Mutating a minibinder against a Maricaulaceae molybdopterin-binding domain protein

The target is an oxidoreductase molybdopterin-binding domain-containing protein from Maricaulaceae, and the sequence used here may represent a single domain of it.

Target sequence: MTTIRNALLAALAAFWLAACGGPPADVEIDGPVILTVAGAGLPSEEPPAYEGLYAAYGIETGQARAFTRRDLASLRWRQIRTDFPAGGAQRVFEGPRLSDVLGEAGLADRAVVLTAFDGYQAEVEADLIARHEPILALRADGEPLATGGLGPLMLVWPRGERGALAGMSDDLWPWGIFAISPGEAPDAAQE

Starting binder, 64 residues: SLPDGPFPIRKQIISFIARLARAPLTEESLKSFRKEFKEIAAQFEDEDDVEEFKKLTEAIIEAQ

Structure prediction before any mutation:
């Protein structure tokens, strides 16, 4: 029964490769949707997660792009070394740029609202995103961000790396994010 | 701005909502969620905030 033993060994090898970081190339995505981008110009057929929350927060999901952890892991990741909370210990955060996630969803070059599970919302202007390239962090200091901690997703800015952001408050650093939607603020020259 | 309230309350709310919004709702799981709701709600100082948390919790349950 050599074929059965080879299949078992291949399954164990695939499991071990998945545990070493980013998604294995040959593993079917099996994780849940963790992020929904509403008002998407490039909607997906995969349904959004967290039924019931969108209506409660006034988020329309008729045109939506859903992302699993594997979908987000397939994007190019960046690192930002910065403090959080403001003035606290430095950590190395990791994840895709917000601009790249928005590009995948067809919602680039506009203000967006990021919504946390508890209803906290941060509106972020298009010009600020373009200037500073914040990330949607999924990891800090080599560990996944847990739901019930700062995860599954946190918006992180290069405050520790850029003098223009020195003294930036945490108001635009939502954590516990599950949704992004179009913002209503106009794109003004001096916002 | 810095929160003067404890981060543990916000983390508890987020954990509760995320689990409730995804969990299969059985008689047993609802009993557990109701117990946890009361424990979290007891930490609020404002009854209007308790009522909003309750309404959100009920809306999530009804959507499933």
């Amino acid at each position: 029964m050599t074929t059965i033993r080879n299949a078992l060994l291949a399954a164990l090898a695939a499991f071990w490769l998945a545990a070493c970081g980013g998604p294995p190339a040959d593993v079917e995505i099996d994780g849940p949707v963790i992020l929904t981008v509403a008002g998407a110009g490039l909607p997906s057929e995969e349904p959004p997660a967290y039924e019931g929350l969108y209506a409660a927060y006034g988020i329309e999901t008729g045109q939506a792009r859903a992302f699993t952890r594997r979908d987000l892991a397939s994007l190019r990741w960046r690192q930002i070394r910065t403090d959080f909370p403001a003035g606290g210990a430095q950590r190395v955060f990791e994840g895709p740029r917000l601009s790249d996630v928005l590009g995948e969803a067809g919602l680039a070059d506009r203000a967006v609202v990021l919504t946390a599970f508890d209803g906290y919302q941060a509106e972020v202007e298009a010009d600020l995103i373009a200037r500073h390239e914040p990330i949607l962090a999924l990891r800090a200091d080599g560990e996944p961000l847990a739901t019930g901690g700062l995860g599954p997703l946190m918006l992180v800015w290069p405050r520790g790396e850029r003098g223009a952001l020195a003294g930036m408050s945490d108001d635009l650093w939502p954590w516990g994010i599950f949704a992004i939607s179009p913002g209503e603020a106009p794109d003004a020259a001096q916002e | 701005s810095l929160p003067d309230g404890p981060f543990p309350i916000r983390k508890q709310i987020i954990s509760f909502i995320a689990r409730l919004a995804r969990a299969p709702l059985t008689e047993e799981s609802l009993k557990s969620f109701r117990k946890e709701f009361k424990e979290i709600a007891a930490q609020f100082e404002d009854e209007d905030d308790v009522e909003e948390f309750k309404k959100l919790t009920e809306a999530i349950i009804e959507a499933q």

The site on the target consists largely of loops. It offers the aromatic side chains of Tyr50, Phe117 and Trp175, the negative charge of Asp118 and a glycine pair, Gly148 and Gly149, while a helical segment adds Leu53 and Tyr57. The starting binder lays its first helix across this surface, and its third helix supplies Leu56 and Ile60, which meet target Tyr57 and Leu53 respectively.

All structures and effects described here come from prediction rather than measurement, and real binding may differ. Each step is made from the best design so far and compared with it.

1. Binder alanine 21, in the first helix, is mutated to isoleucine. The alanine rests against target Tyr50. The variant ranks far worse and is dropped. Ile21 still touches Tyr50, but binder Ile14 loses its contact with target Gly176. A bulky, branched side chain may keep the helix from sitting as closely as a methyl group allows.

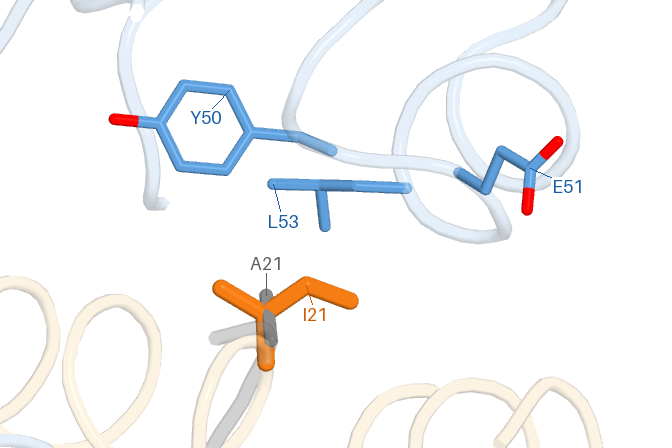
Alanine 21 to isoleucine, with the old side chain in gray, the new one in orange and target Tyr50, Glu51 and Leu53 in blue. Only one of the repeated predictions is pictured each time, with dashes for its possible hydrogen bonds; a bond that most other predictions lack is treated as absent in the text.

2. Binder alanine 18, one helical turn earlier and in contact with target Phe117, is changed to lysine. Predicted binding is greatly reduced, and alanine stays. The variant cannot be placed reliably on the target, so its contacts are unknown. A long, charged side chain probably fits poorly in a tight space beside an aromatic ring.

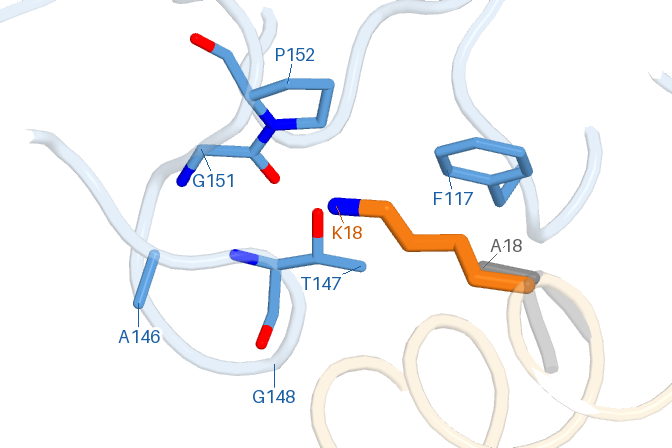
Alanine 18 to lysine, overlaid on the earlier pose near target Phe117, Thr147 and Gly148.

3. The same alanine 18, facing target Phe117, is mutated to valine. This variant also ranks far worse and is discarded. Val18 touches target Phe117 and Thr147, and the binder shifts: its Arg10 gains a hydrogen bond to the backbone of target Trp175, while its Ile14 leaves target Gly176. Even modest nonpolar bulk seems to displace the helix, and valine's lower preference for helices may add to the cost.

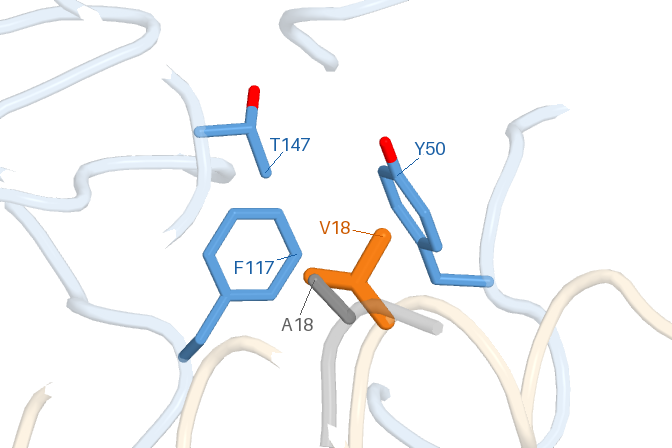
Alanine 18 to valine, with target Tyr50, Phe117 and Thr147.

4. Two binder mutations come together, phenylalanine 7 to proline and aspartate 46 to serine. Phe7, early in the first helix, lies against target Trp175, whereas Asp46 is in a loop with no consistent target contact. The pair underperforms in silico and is not kept. Neither new residue holds a contact with the target, and the pose moves. Lost aromatic packing on Trp175 is a plausible cause, although the effects of the two mutations cannot be separated.

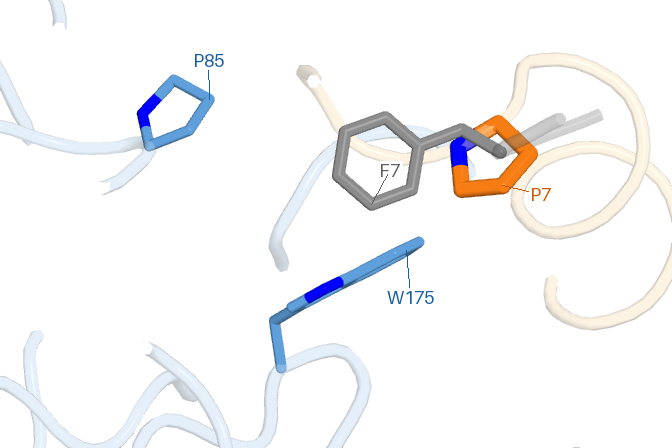
Phenylalanine 7 to proline, with target Pro85 and Trp175.

5. This step changes binder alanine 21 to leucine and arginine 22 to isoleucine. Ala21 touches target Tyr50. Arg22 lies against target Pro32 and Tyr50 and forms hydrogen bonds to Tyr50 and the backbone of Val33. The combination is predicted to be severely damaging and is rejected. No dependable bound arrangement emerges. Crowding at position 21 and the loss of a hydrogen-bonding side chain at position 22 could both contribute.

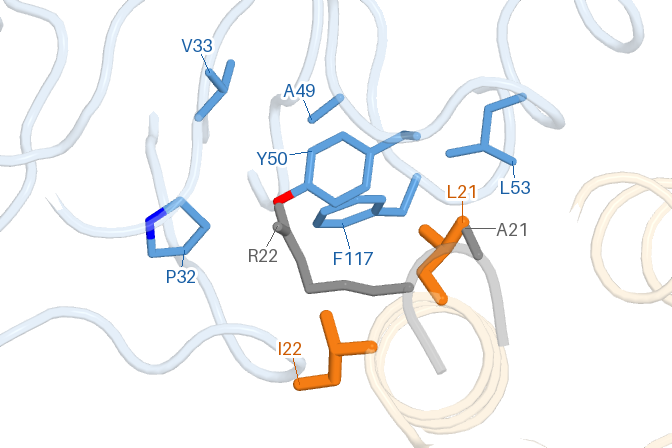
Alanine 21 to leucine and arginine 22 to isoleucine, near target Pro32, Val33, Tyr50 and Leu53.

6. Binder arginine 10, in the first helix, is mutated to leucine. The arginine forms a salt bridge with target Asp118 and leans on both that residue and Trp175. The variant ranks far worse, so arginine remains. Its position on the target is uncertain. Leucine is nonpolar and cannot pair with a carboxylate, which suggests that the charge interaction matters here.

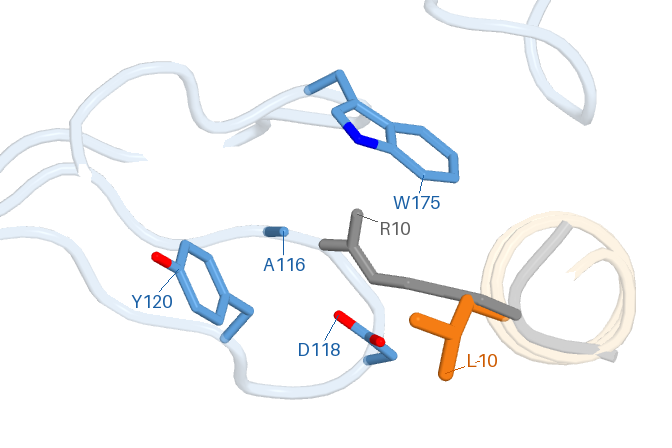
Arginine 10 to leucine, superimposed on the earlier pose beside target Asp118, Tyr120 and Trp175.

7. Binder arginine 10, the partner of target Asp118 and Trp175, is next changed to lysine. Predicted binding is essentially unchanged, and the starting sequence remains the best design so far. Lys10 keeps the salt bridge and the packing against both residues. A positive charge on a long, flexible side chain appears to be enough, without any special need for arginine's guanidinium group.

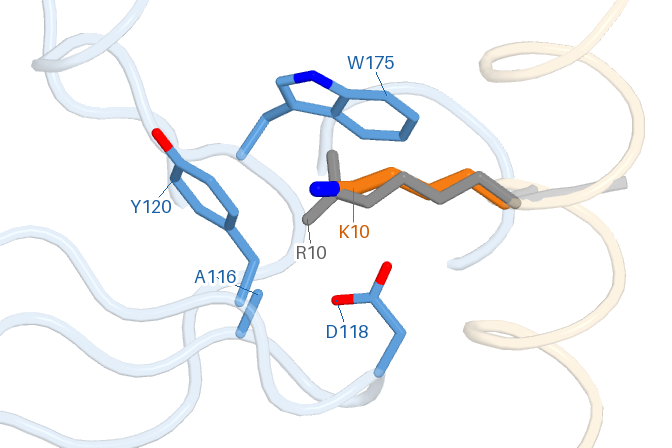
Arginine 10 to lysine, with target Asp118, Tyr120 and Trp175.

8. Binder arginine 22 is mutated to methionine. The arginine touches target Pro32 and Tyr50 and makes hydrogen bonds with Tyr50 and the Val33 backbone. The variant ranks worse and is set aside. Met22 preserves the packing on Pro32 and Tyr50 but makes neither hydrogen bond, so the polar tip of arginine probably adds something that packing alone does not supply.

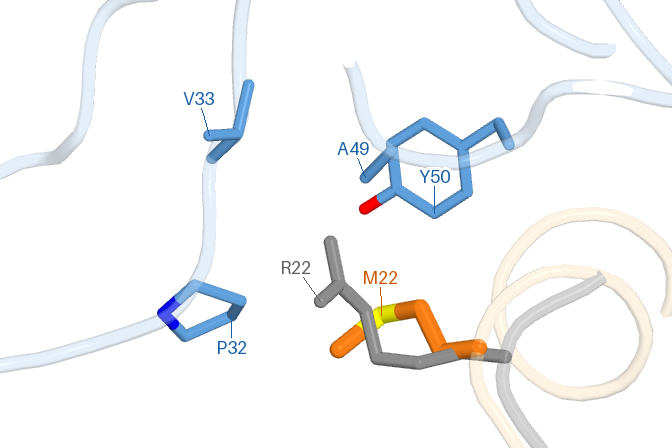
Arginine 22 to methionine, with target Pro32, Val33, Ala49 and Tyr50.

9. Alanine 18 to arginine is combined with arginine 22 to alanine in the binder. Ala18 meets target Phe117, and Arg22 engages target Pro32, Val33 and Tyr50. Predicted binding is sharply reduced, and neither mutation is retained. There is no trustworthy pose to inspect. Arginine may be too large for position 18, and alanine cannot reproduce the side-chain hydrogen bonds at position 22, but the share of each is unknown.

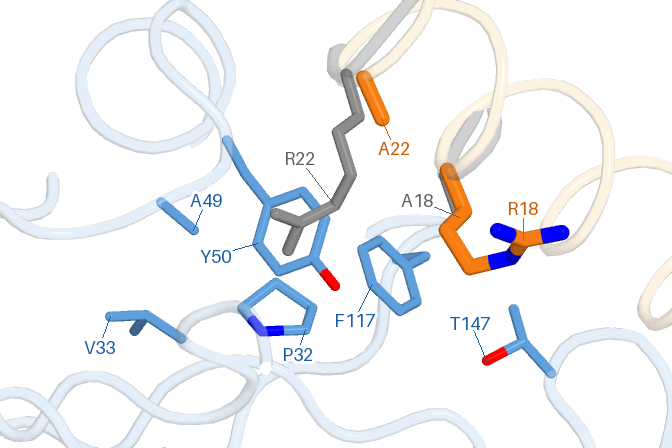
Alanine 18 to arginine and arginine 22 to alanine, overlaid on the earlier pose near target Pro32, Val33, Tyr50 and Phe117.

10. Binder arginine 10 is changed to asparagine and alanine 18 to methionine. Arg10 pairs with target Asp118 and touches Trp175, while Ala18 sits against target Phe117. The variant underperforms badly in silico and is dropped. Its placement is unresolved. Removing the charge at position 10 and adding bulk at position 18 both resemble earlier damaging mutations, and either might be sufficient.

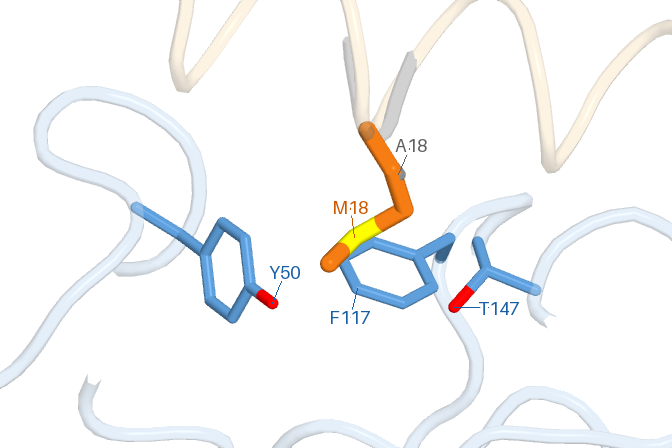
Alanine 18 to methionine, superimposed on the earlier pose with target Tyr50, Phe117 and Thr147.

11. Binder phenylalanine 44, a loop residue with no lasting target contact, is mutated to methionine. The variant outperforms the starting sequence in silico and becomes the best design so far. Met44 makes no consistent target contact either, so the contacts do not explain the gain. An effect on the binder's own packing is possible.

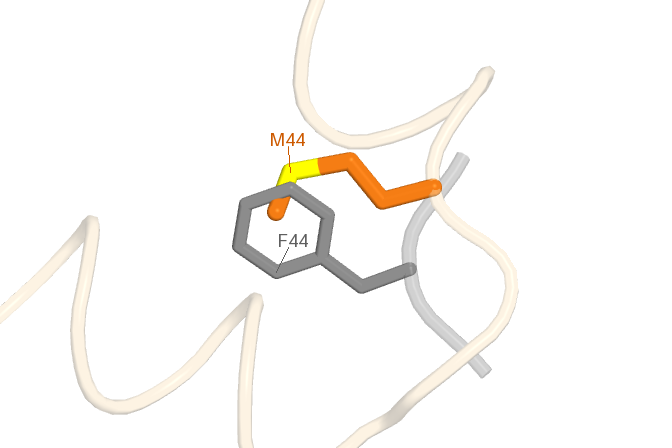
Phenylalanine 44 to methionine, with no target residue near enough to be drawn.

12. With Met44 in place, binder arginine 22 is changed to glutamine. The arginine packs against target Pro32 and Tyr50, with hydrogen bonds to Tyr50 and the Val33 backbone. The mutation is predicted to be damaging, and arginine is kept. Gln22 retains only the packing against Tyr50. Although glutamine can donate hydrogen bonds, it is shorter and uncharged, and it probably cannot reach the same partners.

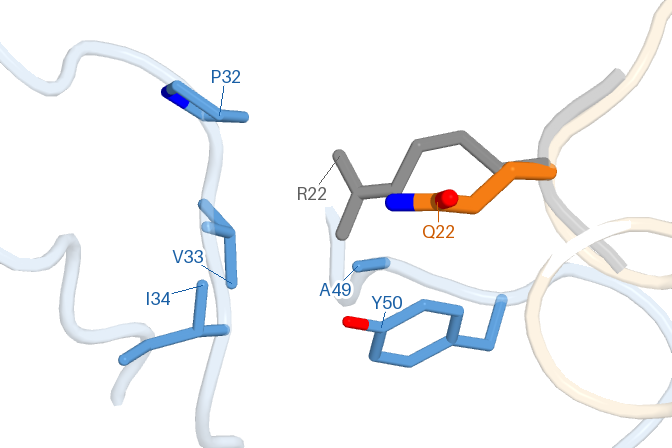
Arginine 22 to glutamine, with target Pro32, Val33, Ile34 and Tyr50.

13. Binder arginine 10, which bridges to target Asp118 and lies on Trp175, is mutated to tyrosine. The result ranks far worse and is not carried forward. No reliable complex is predicted. An aromatic ring could in principle pack against tryptophan, but it apparently cannot stand in for a positive charge next to Asp118.

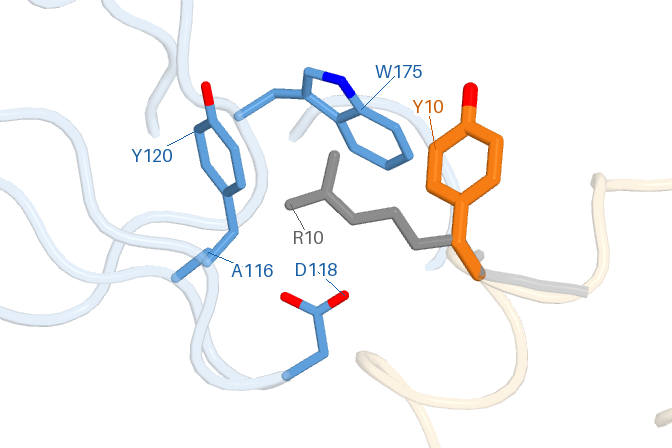
Arginine 10 to tyrosine, overlaid on the earlier pose near target Asp118, Tyr120 and Trp175.

14. Glutamine 64, the binder's last residue, is mutated to histidine. The glutamine only grazes target Glu51. Predicted binding is improved, and His64 joins Met44 in the best design so far. The histidine packs against Glu51, and a hydrogen bond appears between the backbones of binder Ala21 and that same target residue. The imidazole ring may help settle this target loop against the binder's first helix.

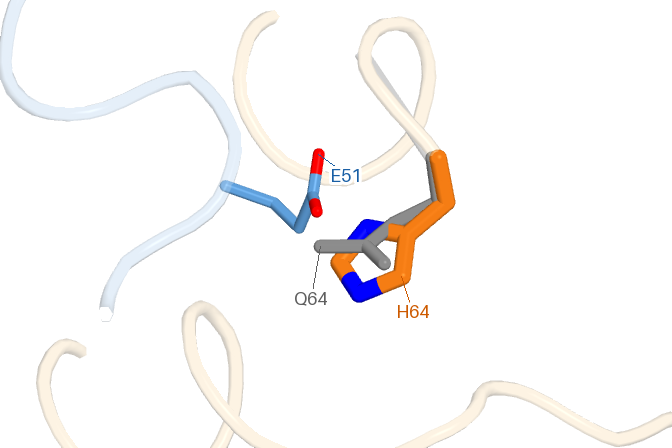
Glutamine 64 to histidine, with target Glu51.

15. Two binder loop residues change, glycine 5 to glutamine and glutamate 45 to lysine. Neither original residue has a persistent target contact. The pair is predicted to be advantageous, and both mutations are carried forward. The new side chains also lack stable target contacts, but binder Pro3 now meets target Asp118 and Tyr120, and binder Phe7 reaches target Phe84. Binder Arg10 loses its packing on Asp118 while keeping the salt bridge. Replacing a flexible glycine might order the N-terminal loop, though the charge reversal at position 45 could also be responsible.

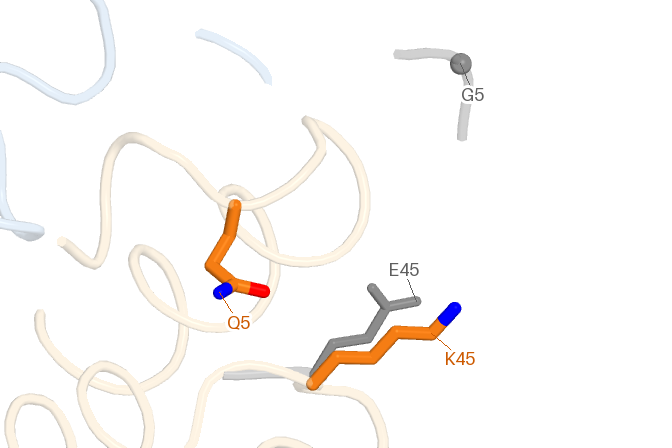
Glycine 5 to glutamine and glutamate 45 to lysine, with the old binder laid onto the new pose and no target residue close enough to be drawn.

16. Binder arginine 10 is mutated to glutamine. In the best design so far, the arginine forms its salt bridge with target Asp118 and rests on Trp175. Predicted binding is greatly reduced, and the mutation is rejected. The variant has no well-defined position on the target. A polar but neutral side chain seems unable to replace the charge, consistent with lysine being the only tolerated substitute tried here.

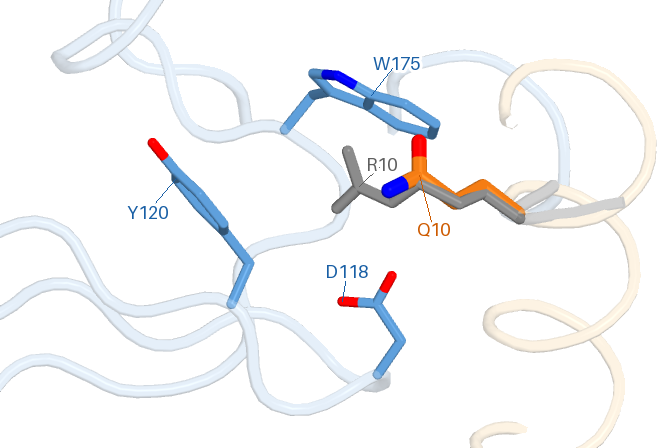
Arginine 10 to glutamine, superimposed on the earlier pose beside target Asp118, Tyr120 and Trp175.

The best design overall is the one from step 15. It carries phenylalanine 44 to methionine, glutamine 64 to histidine, glycine 5 to glutamine and glutamate 45 to lysine. It ranks far better than the starting binder, and its interface is predicted with confidence.

Final binder: SLPDQPFPIRKQIISFIARLARAPLTEESLKSFRKEFKEIAAQMKDEDDVEEFKKLTEAIIEAH

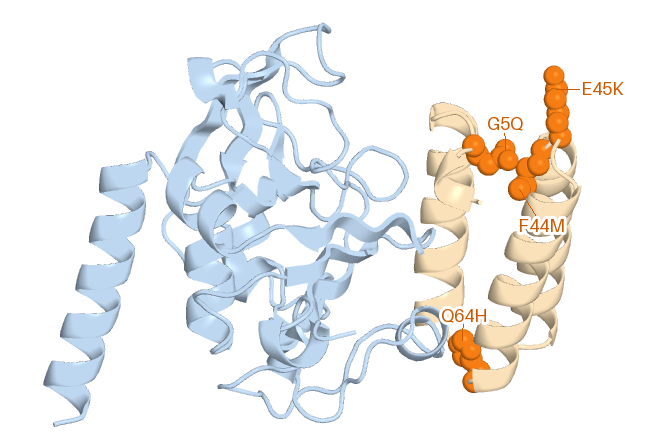
The final complex, with the target in pale blue, the binder in pale orange and the side chains that differ from the start as orange spheres.

Against this target, the predictions favor keeping the contact face of the binder's first helix intact. Position 10 calls for a long, positive side chain, arginine or lysine, to pair with target Asp118. Positions 18 and 21 do best as alanine, close against target Phe117 and Tyr50. Position 22 favors arginine, which combines packing with hydrogen bonds to target Tyr50 and the Val33 backbone.

Packing makes up most of the remaining modelled interface. Binder Phe7 meets target Phe84 and Trp175, and an aromatic ring probably suits that position, although it is only tested in a double mutation. Binder Lys11 lies over target Gly148, Gly149 and Trp175, binder Ile14 and Ile17 share target Phe117, and binder Leu56 and Ile60 cover target Tyr57 and Leu53. These positions are not varied, so their preferences are untested.

The predicted gains come from outside this core: histidine at position 64 beside target Glu51, and loop mutations that make no direct, lasting target contact. The predictions argue against neutral residues at position 10, anything larger than alanine at positions 18 and 21, and side chains that give up the hydrogen bonds at position 22.